User: How does a nanobody hold on to a patch of strand, loop and helix where greasy side chains lie among polar groups that must give up water to be bound? The target is a DUF427 domain-containing protein from Hyphomicrobiales.

Target sequence: MPEKPVRIPGPDHPITIEANPARVVVTLAGRVIADSRRALTLREASYPPVQYIPRDDVDMSLLETSLHTTYCPYKGQCSYYSIPFGGEGAVNAAWSYEAPYQSVVAIKDHLAFYPDRVDRIAQD

Starting nanobody: EVQLVESGGGLVQAGGSLRLSCVASGISLENIVVAWYRQPPGNERDWVATIIADRKEYADSVKGRFTVSRDNAKNTLYLQMNSLEPEDTATYYCWDNRDFIWGQGTLVTVSS

In silico complex, binder last:
Amino acid sequence: MPEKPVRIPGPDHPITIEANPARVVVTLAGRVIADSRRALTLREASYPPVQYIPRDDVDMSLLETSLHTTYCPYKGQCSYYSIPFGGEGAVNAAWSYEAPYQSVVAIKDHLAFYPDRVDRIAQD
Amino acid sequence: EVQLVESGGGLVQAGGSLRLSCVASGISLENIVVAWYRQPPGNERDWVATIIADRKEYADSVKGRFTVSRDNAKNTLYLQMNSLEPEDTATYYCWDNRDFIWGQGTLVTVSS
């Protein structure tokens, strides 16, 4: 089995991570999935910024582990969660790098959400 | 211009302690990911510890012996190294996730 490629972020493919002092709240169907003042903003290349929310600030009882996984050469293997009460539109609505590569280790124990698979990701 | 300057390395006997410093200029360390790496003689750089906000992460080989910290008023990253072992011999570098900048390094030699 060939080795998975591993790459280190740099000027050609930057990944930066900064503390987000704003309150980040994720809601679906009137329920609060996550509520945090300790989110991290990850910016990767030209992609839209992503809020990574500490696992402790996510109501994990509302989430279901998915068998779906993906791989990023910069961040590692990505695990997914669904939000069952959200139905088909919330399948694999959240992701997490459980064992992130060293250059992005800061996002360990954090979850991020697809904006189009929840009702709102608000920042106050 | 962003600069990171490490200091505090030296020769220490096994079981001893050292505190490394990394003074930053041109950037505030307060809200970004900063880390310590080390490069043992003849080897690649290895990750040691990372700090962002109130959260710290350590490589398994240094857990319980090393502590990373940051003084925002002095814009300085620290690495307190206790119970040093010969395997800790390396040049230690601080690293800035935002600018991908390394310092010049500070050499730590642990003798038996």

Reply: It has to cover nonpolar surface closely while finding partners for the polar groups it buries. The starting design has no reliably modelled pose. All structures and outcomes here come from computed interfaces, not measurements. Numbering runs sequentially along each chain rather than by an antibody scheme, and each substitution is made on the binder's running best.

User: Does V33L, in CDR1, compromise binding relative to the starting design?

Reply: No, it is a large predicted improvement, and the design becomes the running best. A well-defined pose appears, with L33 lying against target I17. Leucine reaches farther than valine, which may help it settle on this hydrophobic strand residue.

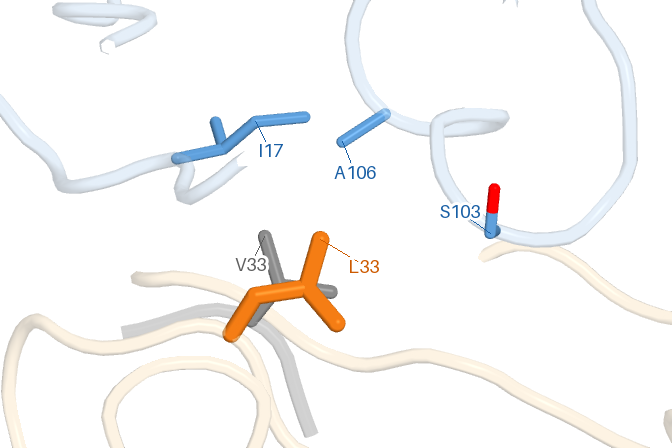
V33L with target I17, S103 and A106, showing the old side chain in gray, the new in orange and target residues in blue. Only one of the repeated predictions is pictured each time, with dashes for its possible hydrogen bonds; the description keeps to bonds found in a majority of the models.

User: Is N31Q, also in CDR1, affinity-enhancing, affinity-reducing or affinity-neutral?

Reply: Affinity-neutral by prediction, so N31 stays. Both amides make a backbone-to-backbone hydrogen bond with target A19. Glutamine gives up asparagine's packing against A19, and binder F100 leaves target P9, at no evident cost.

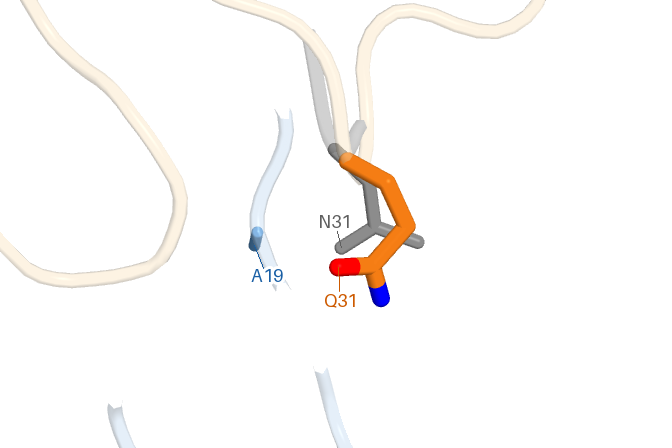
N31Q beside target A19.

User: Would N31L strengthen the binder's grip?

Reply: Yes, the predicted grip is stronger, and L31 is carried forward. It keeps the backbone bond and packing with target A19 and adds target P21, both plausible partners for a nonpolar side chain.

Elsewhere, binder R55 gains a hydrogen bond to the target A106 backbone and binder N97 meets target T16. Binder T50 loses target V105, and binder F100 loses target P9 and T16, so the gain may not be purely local.

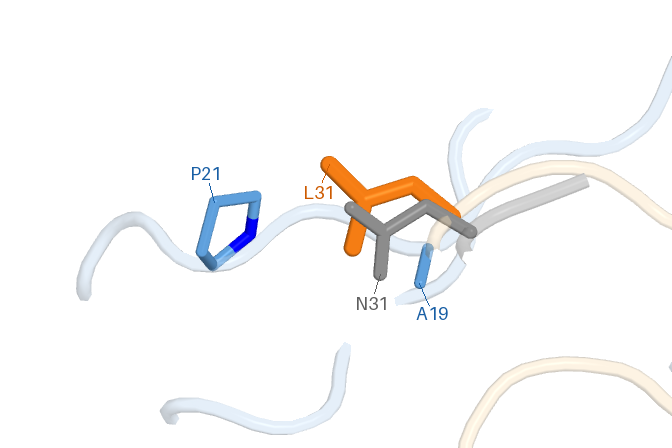
N31L with target A19 and P21.

User: Which binds more strongly, L31V or the running best?

Reply: The running best, according to the prediction. Valine retains the backbone bond to target A19 but no longer packs against A19 or P21, probably because it is too short. Most of the distant changes that came with leucine also reverse, including the bond from binder R55 to target A106.

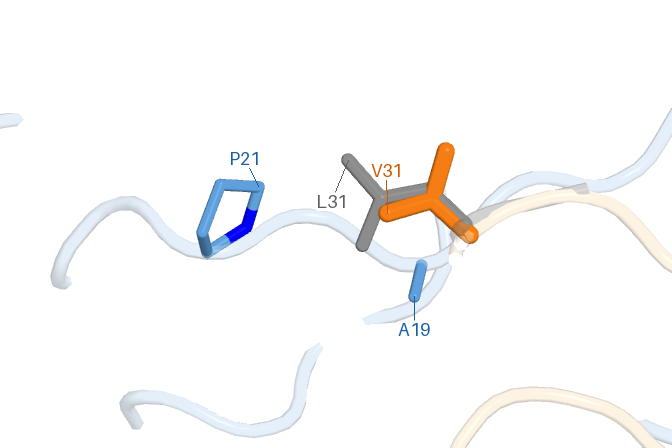
L31V with target A19 and P21.

User: Does I32N make the binder stickier?

Reply: No, it is predicted to be less sticky. In CDR1, I32 rests against target E18, whereas asparagine only grazes target I17 and E18. Binder R55 also loses its bond to target A106, and binder F100 loses target G10. Glutamate has a hydrocarbon stem beneath its charge, which isoleucine may cover better than an amide can.

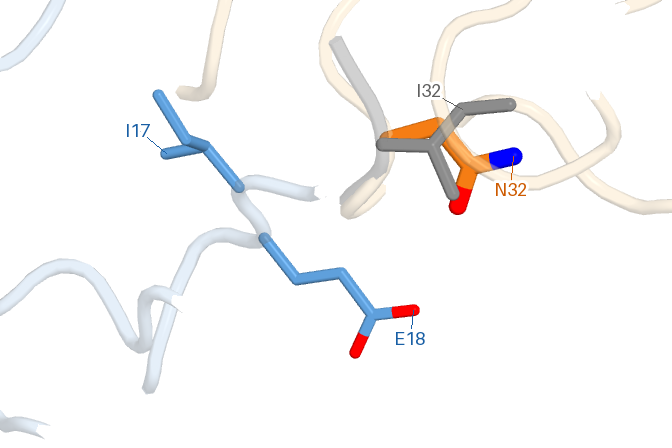
I32N with target I17 and E18.

User: What happens to binding with I32P?

Reply: Predicted binding deteriorates sharply. Where I32 lay against target E18, there is no longer a dependable pose to inspect. Proline restricts the backbone and lacks an amide hydrogen, so it may distort the stretch of CDR1 that runs along the target strand.

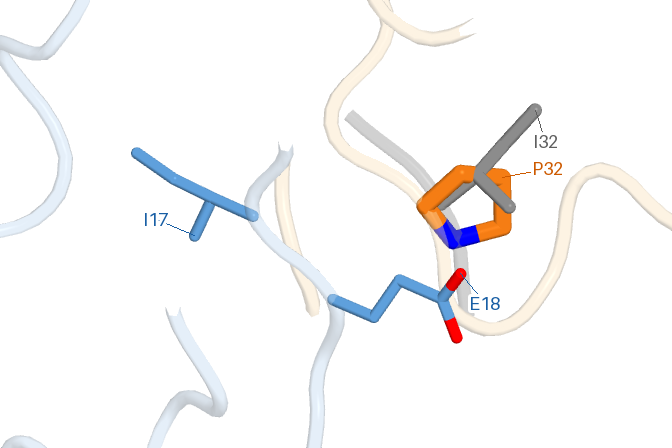
I32P with target I17 and E18.

User: Does I52V, in CDR2, compromise binding?

Reply: No, predicted binding improves, and V52 joins the running best. Isoleucine touches target I17, E18 and L40; valine keeps E18 and L40 and exchanges I17 for A19. Removing one carbon may let the loop sit more comfortably, though the exchange alone doesn't establish why.

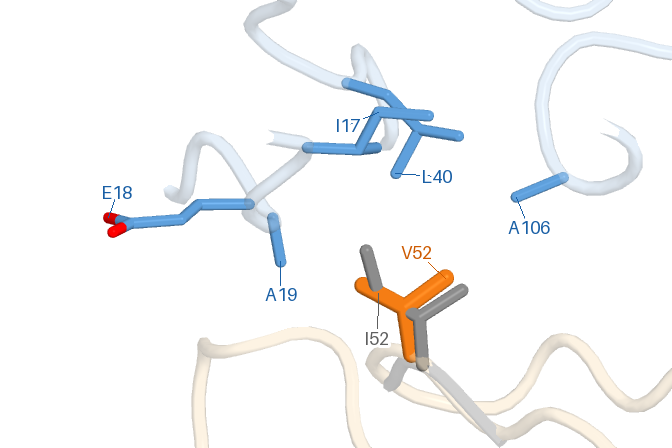
I52V with target I17, E18, A19, L40 and A106.

User: How would you categorise the effect of N97L, in CDR3, on affinity?

Reply: Strongly affinity-reducing in the prediction. N97 hydrogen-bonds to the backbone of target I15 and I17 and packs against T16, while the leucine design has no reliable pose. Leucine is similar in shape, but its side chain cannot hydrogen-bond, which probably leaves the strand's polar groups unpartnered.

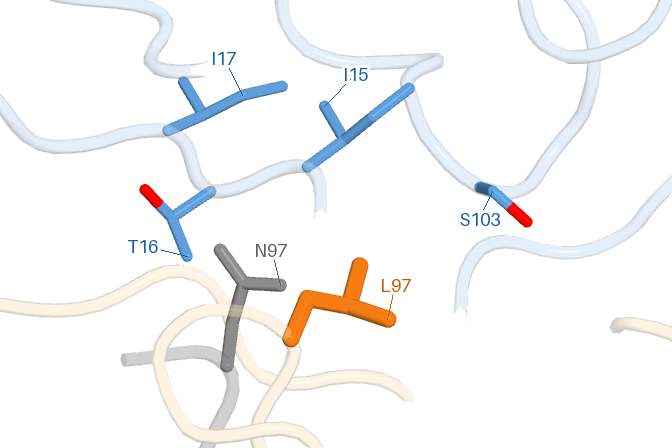
N97L with target I15, T16, I17 and S103.

User: Would N97H strengthen the grip?

Reply: No, the modelled grip is far weaker, again without a settled pose. Histidine can donate and accept hydrogen bonds, but its ring presumably cannot match the way asparagine's compact amide meets target I15 and I17. Polarity alone seems insufficient.

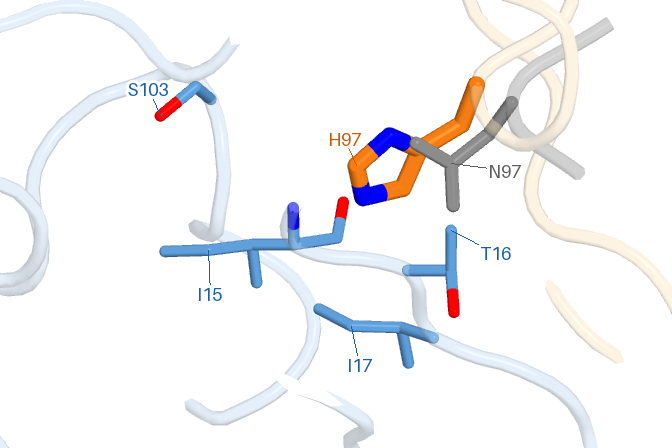
N97H with target I15, T16, I17 and S103.

User: Rank F100V, also in CDR3, against the running best.

Reply: The running best is predicted to bind more strongly. In that design, the F100 ring lies against target P14 and T16. Valine makes no lasting contact with the target, suggesting that it is too short to bridge the gap.

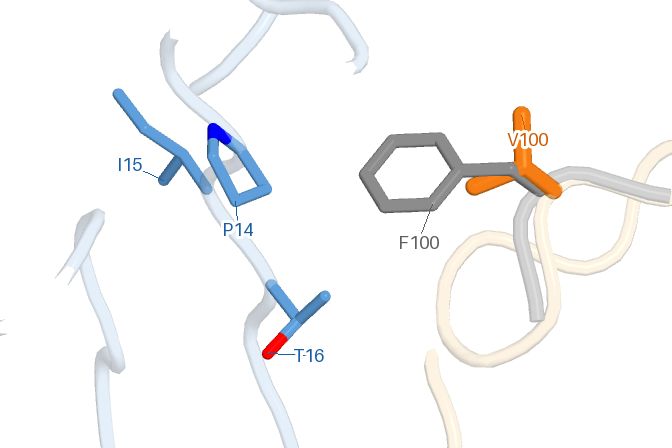
F100V with target P14, I15 and T16.

User: Does F100E make the binder stickier?

Reply: No, it is expected to be less sticky. Glutamate only brushes target P14 and loses T16. Its carboxylate gains no charged partner and probably prefers water to the surface that phenylalanine covered.

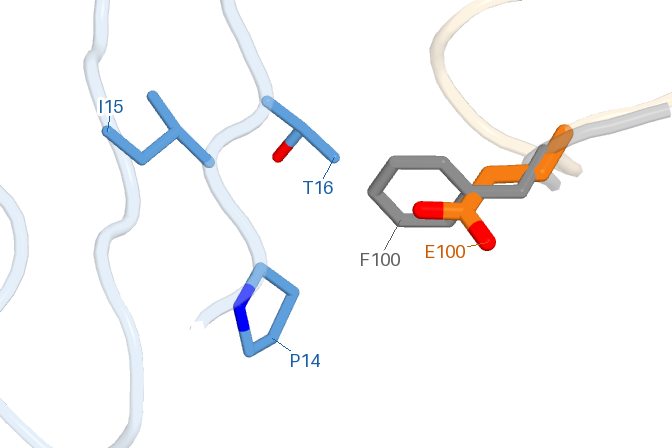
F100E with target P14, I15 and T16.

User: What happens if L33V restores the original valine?

Reply: Predicted binding deteriorates. Valine still packs against target I17, but the backbone-to-backbone hydrogen bond that L33 makes with I17 disappears. Binder L31 loses target P21, binder V52 loses target E18, and binder R55 loses its bond to target A106.

Binder T50 regains target V105, but like charges draw together: binder R55 near target R38, and binder E57 near target D109. Leucine therefore seems to help position the whole interface.

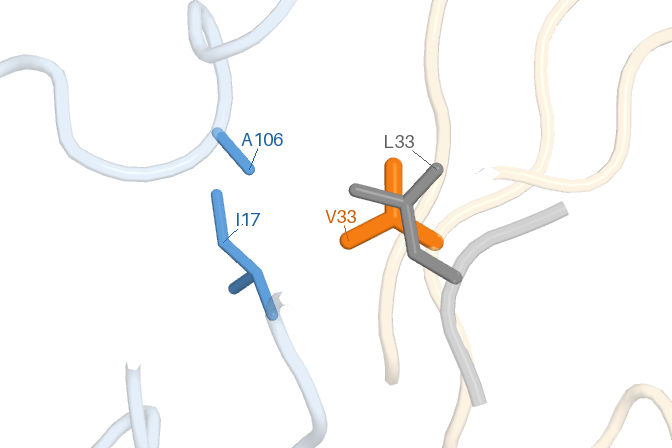
L33V with target I17 and A106.

User: Does F100L compromise binding?

Reply: No, it roughly matches the running best in the prediction, and F100 stays. Leucine trades the ring's packing on target P14 and T16 for a glancing touch on P14. Glutamate made the same slight contact and fared worse, so contacts don't explain the difference; a sizeable nonpolar side chain may simply be better tolerated.

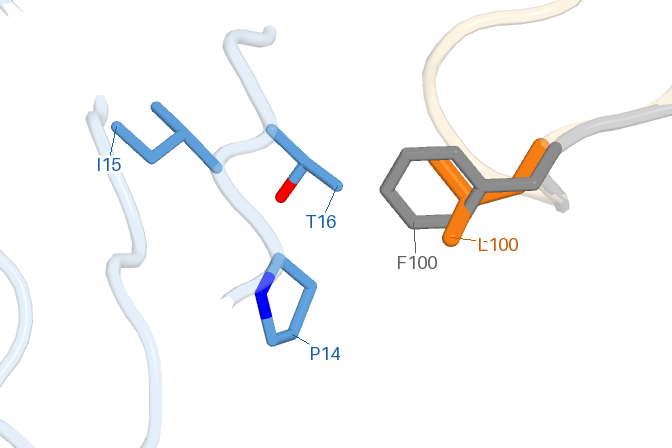
F100L with target P14, I15 and T16.

User: Is L31K affinity-enhancing, affinity-reducing or affinity-neutral?

Reply: Affinity-reducing, by a large predicted margin. Lysine keeps the backbone bond to target A19 and the contact with P21, losing only the packing against A19. That seems too little to explain the drop, and placing a charge beside these nonpolar residues may be the greater cost.

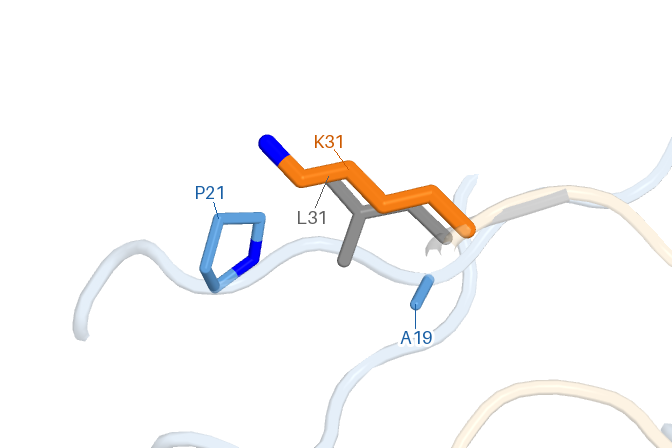
L31K with target A19 and P21.

User: Would F100Y strengthen the grip?

Reply: Yes, it strengthens predicted binding, and Y100 enters the running best. Phenylalanine touches target P14 and T16. Tyrosine gives up T16 but spreads across target P9, G10, P14 and I15, and hydrogen-bonds to the I15 backbone. The ring probably suits this proline-rich loop, while the added hydroxyl offers a way to anchor it.

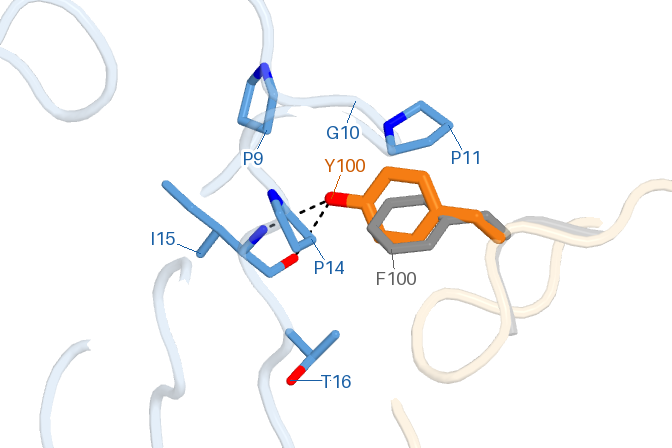
F100Y with target P9, G10, P11, P14, I15 and T16.

User: Which binds more strongly, D99N or the running best?

Reply: Neither; they look equivalent in the prediction, so D99 remains. This CDR3 position has no persistent target contact as either aspartate or asparagine, which is probably why removing its charge matters little.

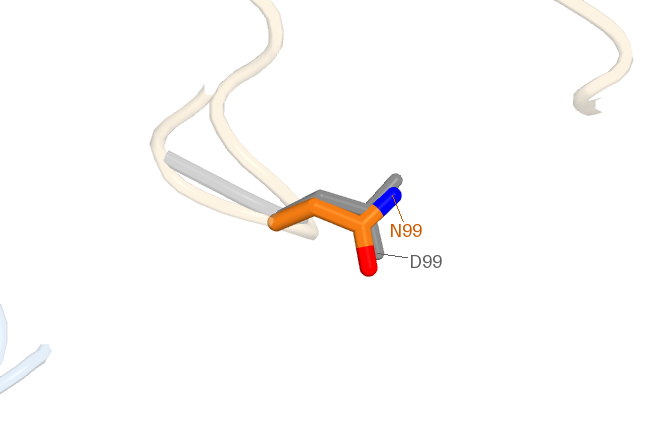
D99N, with no target residue close enough to be drawn.

User: Does N97F make the binder stickier?

Reply: No, it is predicted to be far less sticky, and no trustworthy pose emerges. Phenylalanine's side chain cannot replace asparagine's hydrogen bonds to target I15 and I17, and its bulk may also crowd the strand.

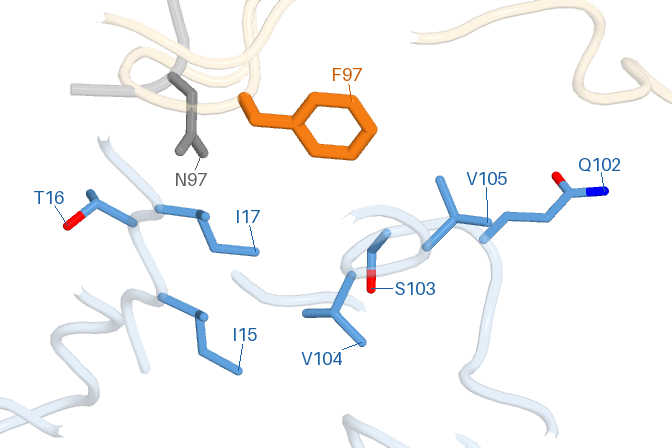
N97F with target I15, T16, I17 and Q102 through V105.

User: What happens with I32N now that V52 and Y100 are present?

Reply: Predicted binding deteriorates, as it did before. Isoleucine's packing against target E18 again gives way to faint contact with I17 and E18. The gains in the other loops do not appear to make this contact dispensable.

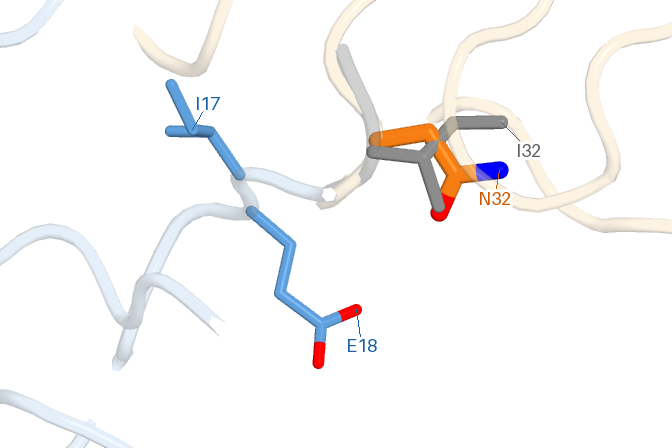
I32N with target I17 and E18.

User: Does N97L compromise binding with Y100 in place?

Reply: Yes, the predicted loss is again large, and the pose becomes uncertain. The running best has both N97 and Y100 bonded to the target I15 backbone, but tyrosine apparently cannot make up for removing asparagine's bonds to I15 and I17 and its fit against T16.

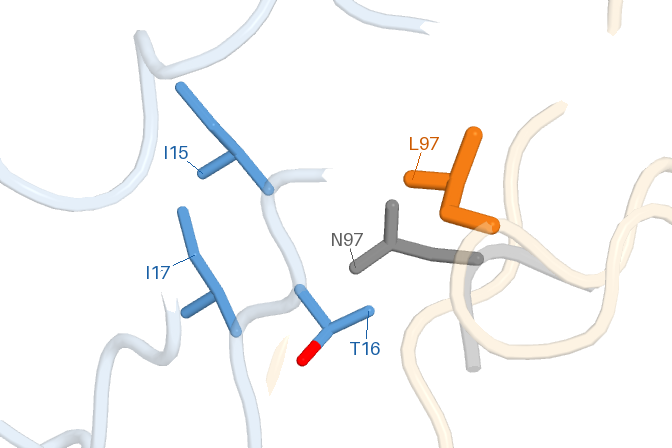
N97L laid onto the earlier design's pose, with target I15, T16 and I17.

User: Which design is best overall?

Reply: The one combining V33L, N31L, I52V and F100Y. It has a confidently modelled interface and is predicted to bind far better than the start.

Final sequence: EVQLVESGGGLVQAGGSLRLSCVASGISLELILVAWYRQPPGNERDWVATIVADRKEYADSVKGRFTVSRDNAKNTLYLQMNSLEPEDTATYYCWDNRDYIWGQGTLVTVSS

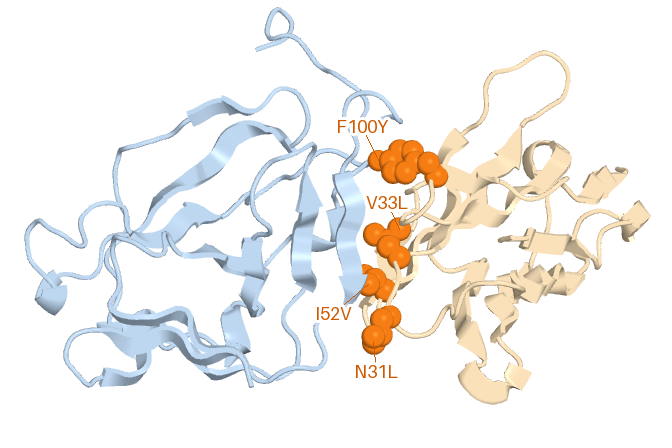
The final complex, with the target pale blue, the binder pale orange and side chains that differ from the start as orange spheres.

User: What does this target want from a binder?

Reply: The predictions favor pairing with the backbone of the target strand from I15 to A19, with closely fitted nonpolar packing alongside. In CDR1, L31 and L33 make backbone bonds to target A19 and I17, and their side chains cover A19, P21 and I17. Between them, hydrophobic I32 rests on target E18. CDR2 favors the smaller V52 against target E18, A19 and L40.

CDR3 needs the small amide of N97 for the backbone of target I15 and I17. At binder position 100, tyrosine does best, combining a ring for the target's proline-rich loop with a hydrogen bond to I15.

Binder W47 packs against target Q102 and V105, and binder E57 against V105. Binder R55 bonds to the backbone of target A106 and K108 and touches A106 and H110. None of these three was varied, so their preferences are unknown.

On the binder, the predictions argue against valine at 31, 33 or 100, lysine at 31, glutamate at 100, asparagine or proline at 32, and leucine, histidine or phenylalanine in place of N97.